# Minibinder designs against FabZ

The target is bacterial 3-hydroxyacyl-[acyl-carrier-protein] dehydratase FabZ.

Target sequence: MDLEEIKKILPHRYPFLLLDRVLEVRPGEFCKALKNISGNEAVFQGHFPQQAVFPGVMIVEALAQTAGIVIDSGKGAAESGSIVFFAGINNAKFRVPVVPGDQLILETTLSNQRRNFWVFEGKASVDGKLAAQAEIKLMLQPS

Starting binder: SAEEEERLYEALFELLLEYMKKMFSSSGEDSEYYRRAAQEVLRNILRTFLGDDGKTDFSGAFEPV

Predicted complex (target, then binder):
């Protein structure tokens, strides 16, 4: 799934659409995506001028967007206009810094779902090493 | 019953959305009051319907993804 296909599923656009490619989807269960971390990204002007490090909060956002692909595939492609909110984040851990030149692999696995609430285990890795993890709880607001 | 559970969910979810609306349409102390009210309703929903253990961190709650 390339960027143009992702744009048909997620409402996010540059500079807030973080996913470059979806590598695997198991509908309503799992998504694996990637983001290339370019030295040209605007965030590195401020985070930090002396040392470029991809912000941990943006890794969590990228995991949430990856979970959004699972949610869309689980409820059918024709449903649109829903807004996804964070409902909570648990056990967030940032293990190694993510830097320009890295390819960030994003994996989200559904662990619980009821009505408008979806709970995911999220893992972000670089070169096979776990860089970040969190349990991410999301809420769908129907339009 | 399943019907009673559905009615309870709908009532709590509607209340949650109403507190979120008031939170977004107000500022300062009023917005903080409604944020805390929304968090308490969310806590109830998560415990009642998702089996949450009460340890959820609401950091970032109600931020759009």
């Amino acid at each position: 799934m390339d960027l143009e296909e992702i744009k048909k599923i997620l409402p996010h656009r540059y500079p807030f659409l973080l996913l470059d490619r979806v590598l695997e989807v198991r509908p309503g269960e799992f998504c694996k995506a990637l983001k290339n971390i370019s030295g040209n990204e605007a965030v590195f002007q401020g985070h930090f001028p002396q040392q470029a490090v991809f912000p941990g909060v943006m890794i969590v956002e990228a995991l949430a967007q990856t979970a959004g692909i699972v949610i869309d595939s689980g409820k059918g492609a024709a449903e649109s206009g829903s807004i996804v909110f964070f409902a909570g984040i648990n056990n967030a851990k940032f293990r190694v810094p993510v830097v320009p030149g890295d390819q960030l692999i994003l994996e989200t696995t559904l662990s619980n779902q009821r009505r408008n609430f979806w709970v995911f285990e999220g893992k972000a890795s670089v070169d096979g090493k776990l860089a970040a993890q969190a349990e991410i709880k999301l809420m769908l607001q129907p339009s | 019953s399943a019907e009673e559970e559905e009615r309870l969910y709908e009532a709590l979810f509607e209340l949650l959305l109403e507190y979120m609306k008031k939170m977004f349409s107000s500022s300062g102390e009023d917005s903080e009051y409604y944020r805390r009210a929304a968090q308490e309703v969310l806590r109830n929903i998560l415990r009642t319907f998702l089996g949450d253990d009460g340890k959820t961190d609401f950091s970032g709650a109600f931020e759009p993804v």

All structures and binding effects here are computed predictions that only experiments could confirm.

## 1. M20Y and S59W

Changing M20Y and S59W in the starting binder, the first template, is expected to hurt badly. M20, in helix 1, lies against target F85 and M139, while loop residue S59 only grazes target I89. The variant cannot be placed reliably, so crowding by either large ring is only a guess.

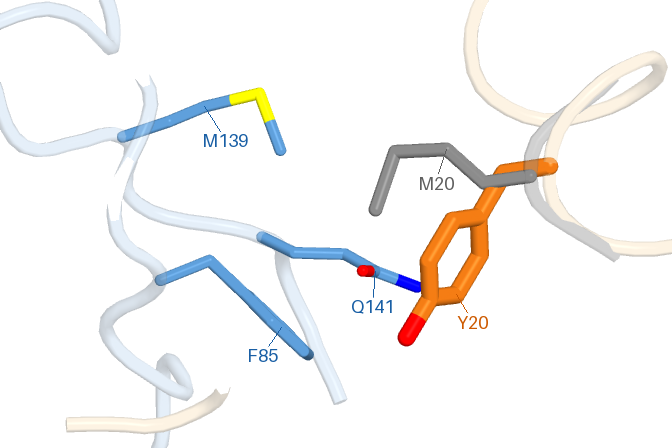
M20Y near target F85, M139 and Q141, with the old side chain gray, the new one orange and target residues blue. Only one of the repeated predictions is pictured each time, with dashes for its possible hydrogen bonds; some don't hold up in repeat predictions, and the text doesn't count them.

## 2. F13W and G60I

F13W with G60I is predicted to be helpful. In helix 1, W13 keeps the phenylalanine's contacts with target N116, F117 and M139 but loses P142. In the loop, G60 only brushes target F86, whereas I60 rests on F86, G88 and I89. The added nonpolar contact may outweigh a lost hydrogen bond from binder D57 to target N90. Both changes enter the template.

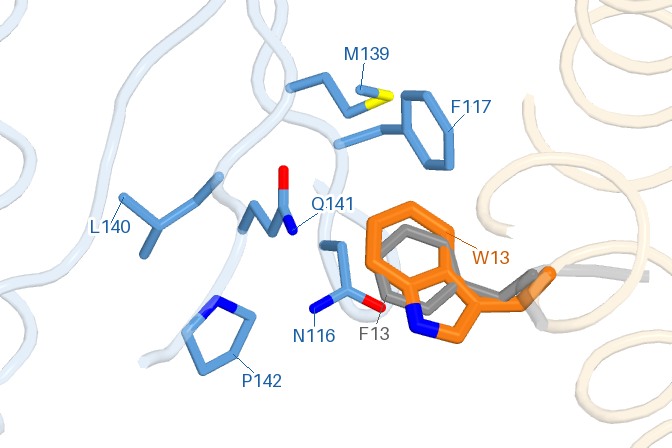
F13W beside target N116, F117, M139 and P142.

## 3. W13F and E63L

Predicted affinity is lower with W13F and E63L. F13 regains target P142, and loop position 63 keeps its backbone hydrogen bonding to target F86. The contacts do not explain the decline, which could reflect the smaller ring or the lost charge. The template stays.

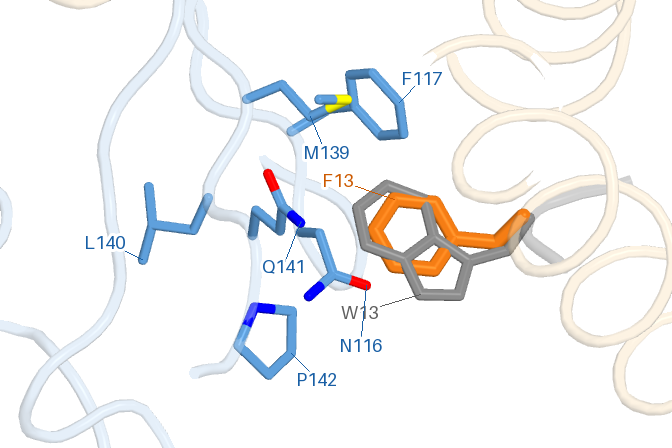
W13F beside target N116, F117, M139 and P142.

## 4. Y9F and F62M

The design with Y9F and F62M is far less likely to bind, by the model. In helix 1, F9 still lies against target R115 and F117, but without a hydroxyl it loses the hydrogen bonds to N116, a plausible cost. In the loop, M62 keeps the backbone pairing with target F86 and touches M139. Neither change is kept.

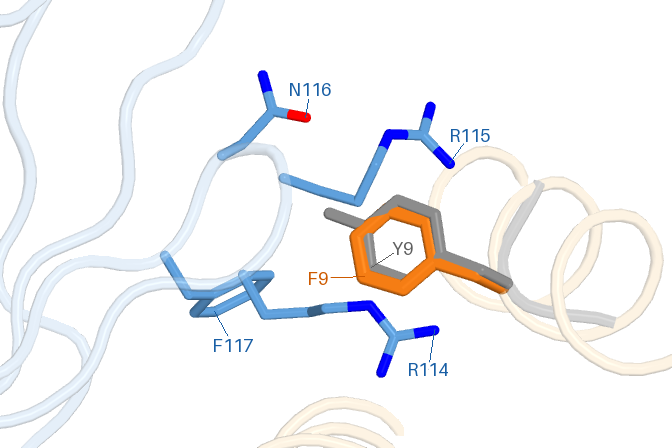
Y9F near target R115, N116 and F117.

## 5. E6D and I60L

E6D and I60L together are expected to help. In helix 1, E6 forms salt bridges with target R114 and R115, while the shorter D6 reaches only R115. L60 stays on target F86 and I89 but leaves G88. Contacts are lost rather than gained, so they do not account for the improvement. This design becomes the template.

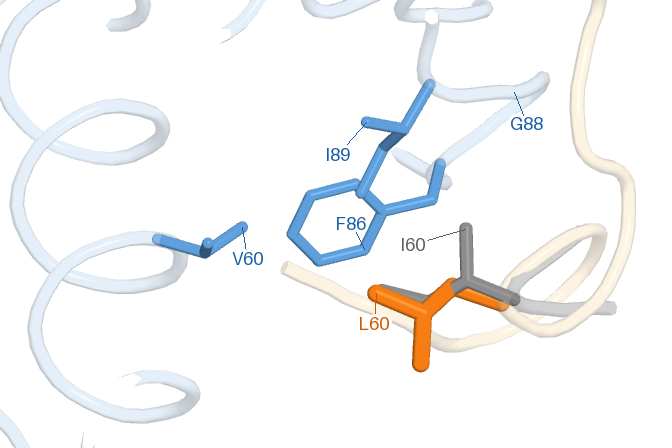
I60L among target V60, F86, G88 and I89.

## 6. D6Y and P64W

Combining D6Y with P64W is predicted to be harmful. Y6 lies against target R115 but cannot form the salt bridge. Near the binder's C terminus, W64 adds target I83 to the proline's contact with F85. The lost charge pairing may outweigh the extra surface, and the template stands.

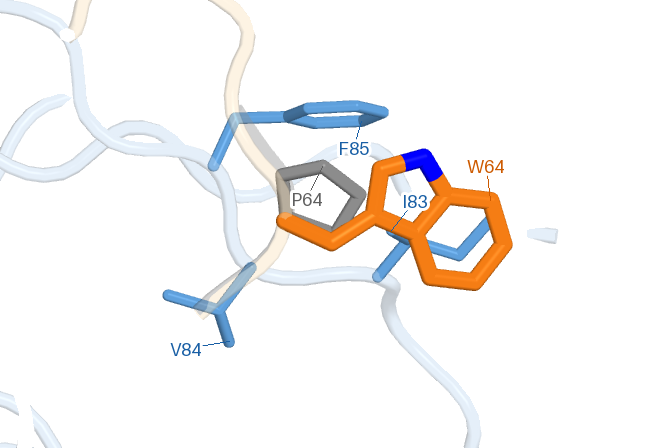
P64W next to target I83, V84 and F85.

## 7. Y9F and F58L

With Y9F and F58L, predicted affinity is lower. F9 again gives up the hydrogen bonds to target N116. Loop residue F58 only skims target A87, and L58 just skims A87 and G88. The missing hydroxyl is the likelier cause, and both changes are dropped.

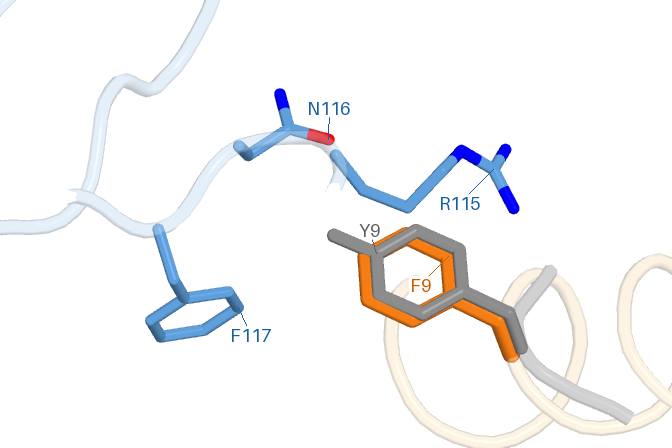
Y9F beside target R115, N116 and F117.

## 8. L17E and F58Y

L17E plus F58Y is predicted to be harmless, with no clear gain. L17, in helix 1, rests against target Q141, which E17 hardly reaches. Y58 remains at the fringe of target A87. Both positions appear peripheral, and the template is unchanged.

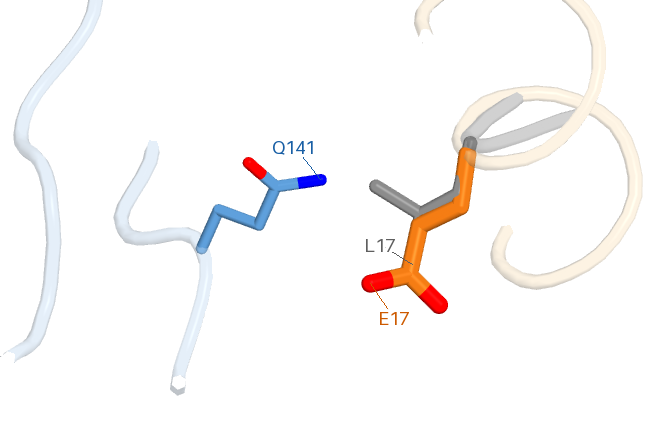
L17E near target Q141.

## 9. L17Q and F58M

The design carrying L17Q and F58M is about as likely to bind as the template, by the model. Q17 trades the leucine's packing for a hydrogen bond to target Q141, and M58 only brushes target A87. Position 17 seems to accept polar or nonpolar side chains. Neither change is adopted.

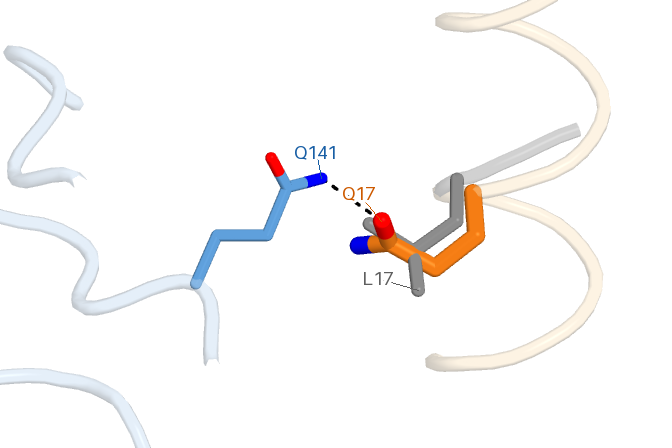
L17Q near target Q141.

## 10. Y9H and T56E

Y9H with T56E is expected to hurt severely. In the template, Y9 hydrogen-bonds to target N116, while loop residue T56 touches target G88 and hydrogen-bonds to K137. The variant has no dependable modelled pose, so disruption of either site is possible but cannot be traced. The template stays.

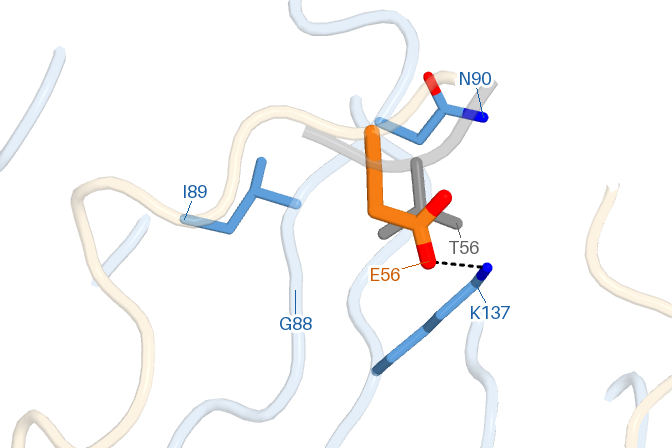
T56E near target G88, I89, N90 and K137.

## 11. D57E and E63Q

Predicted affinity is much lower with D57E and E63Q. These loop positions keep their backbone hydrogen bonds to target I89 and F86, respectively, so the contacts offer no explanation. As in design 3, removing the charge at 63 accompanies a decline, but that change is never tested alone. The pair is discarded.

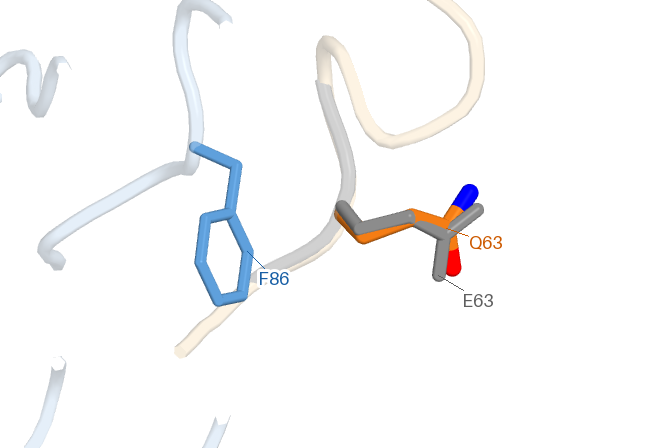
E63Q beside target F86.

## 12. Y19N and L60G

Y19N and L60G make the design much less likely to bind, by the model. Position 19, in helix 1, has no steady target contact with either residue. Glycine at 60 gives up the leucine's hold on target F86 and I89, and may also loosen the loop. The template is retained.

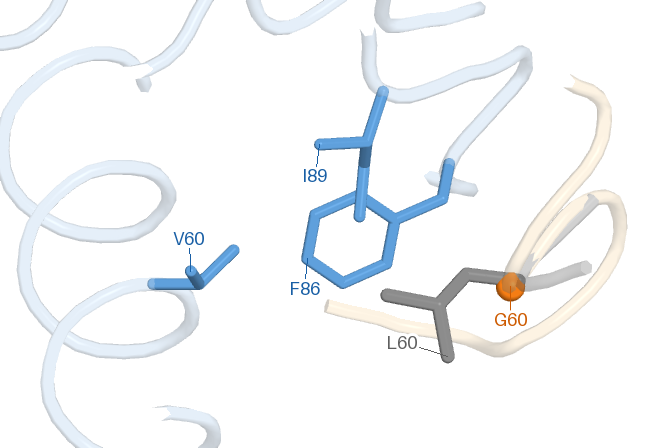
L60G among target V60, F86 and I89.

## 13. T48L and P64E

The pairing of T48L and P64E is predicted to be helpful. Position 48 makes no lasting target contact before or after, though leucine may stabilize helix 2. E64 adds target I83 to the contact with F85, and binder W13 gains target L140. Design 6 makes those same gains and fares worse, so they are not a sufficient explanation. Both changes join the template.

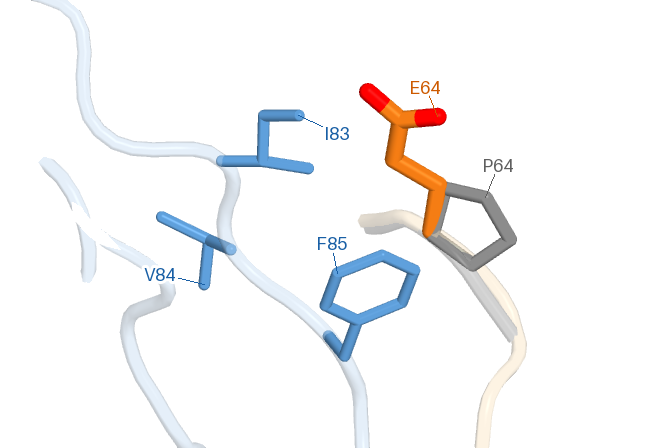
P64E next to target I83, V84 and F85.

## 14. L42A and F62R

L42A together with F62R is expected to hurt greatly. L42, in helix 2, sits against target A87 and F117, while F62 touches target M139 and pairs with the F86 backbone. The variant's placement is uncertain, but either shrinking one side chain or charging the other could spoil this nonpolar patch. Neither is kept.

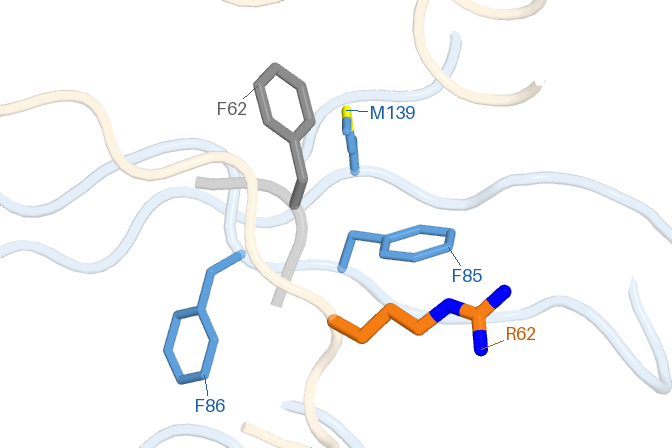
F62R, with the variant laid onto the earlier design's pose, near target F85, F86 and M139.

## 15. K55N and L60G

K55N with L60G is predicted to be harmful. Loop position 55 only grazes target N90 with either residue, while G60 again loses the packing against target F86 and I89. Together with design 12, this suggests that position 60 needs a hydrophobic side chain. The template stands.

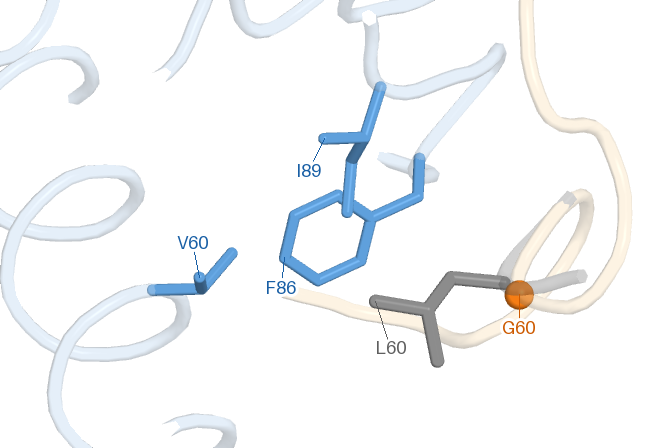
L60G beside target V60, F86 and I89.

## 16. Y9K and L42V

For Y9K and L42V, predicted affinity is far lower. K9 loses all of the tyrosine's steady contacts, perhaps repelled by target R115, and the salt bridge from binder D6 to R115 disappears too. V42 keeps target F117 but exchanges A87 for M139. Binder W13 shifts toward target R114 and R115, suggesting that helix 1 has slipped. The changes are dropped.

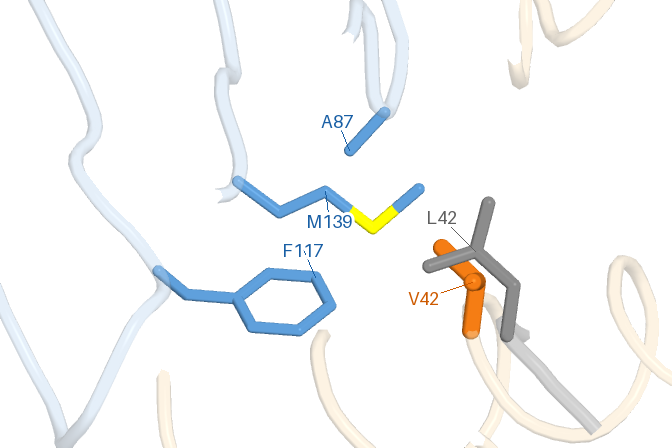
L42V near target A87, F117 and M139.

## 17. Y9F and E64Y

By the model, Y9F with E64Y is far less likely to bind. Y64 touches target I83 and F85 as the glutamate does, while F9 once more loses the hydrogen bonds to target N116. Every design lacking Y9 fares worse, which points to the tyrosine, although each carries a second change. The template stays.

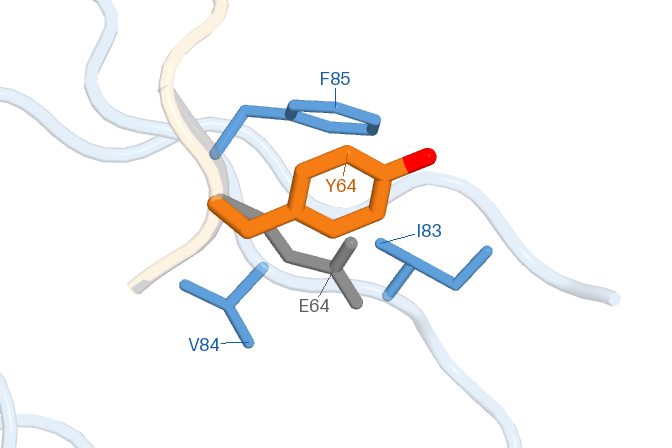
E64Y next to target I83, V84 and F85.

## What the target favors

The best design is design 13, which carries E6D, F13W, T48L, G60L and P64E. It has a confidently modelled interface and much higher predicted affinity than the starting binder.

Final binder: SAEEEDRLYEALWELLLEYMKKMFSSSGEDSEYYRRAAQEVLRNILRLFLGDDGKTDFSLAFEEV

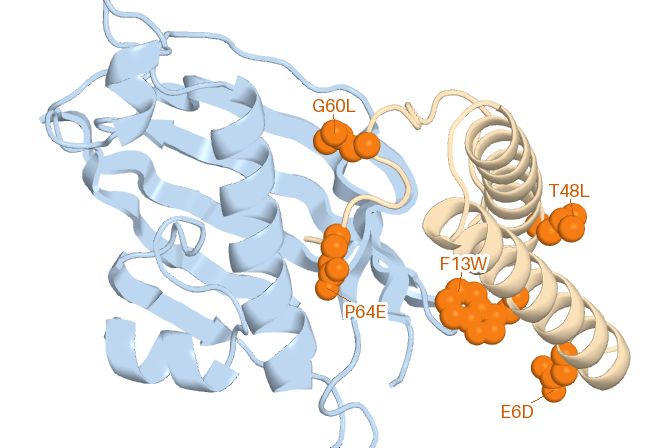
The final complex, with the target pale blue, the binder pale orange and side chains that differ from the start as orange spheres.

On the helices, the predictions favor tyrosine at binder position 9, whose ring meets target R115 and F117 while its hydroxyl can bond to N116. They also favor an acid at 6, facing R115. Binder W13, L42, I45, L46 and L50 surround target F117 with hydrophobic side chains, and M20 and F24 cover target F85.

The binder's tail runs along the target strand from V84 to I89, held by backbone hydrogen bonds from D57, F62, E63 and V65. Binder D52 and T56 engage target K137. Here the predictions favor a branched hydrophobic residue at 60, against target F86 and I89. Acids at 63 and 64 belong to the best design, though the contacts do not show why they would matter. Positions 17 and 58 appear tolerant.

Because the changes come in pairs, these preferences are inferences. The predictions argue most consistently against replacing Y9 or putting glycine at 60. More tentatively, they disfavor shrinking L42, replacing F62 or placing a large aromatic residue at 64.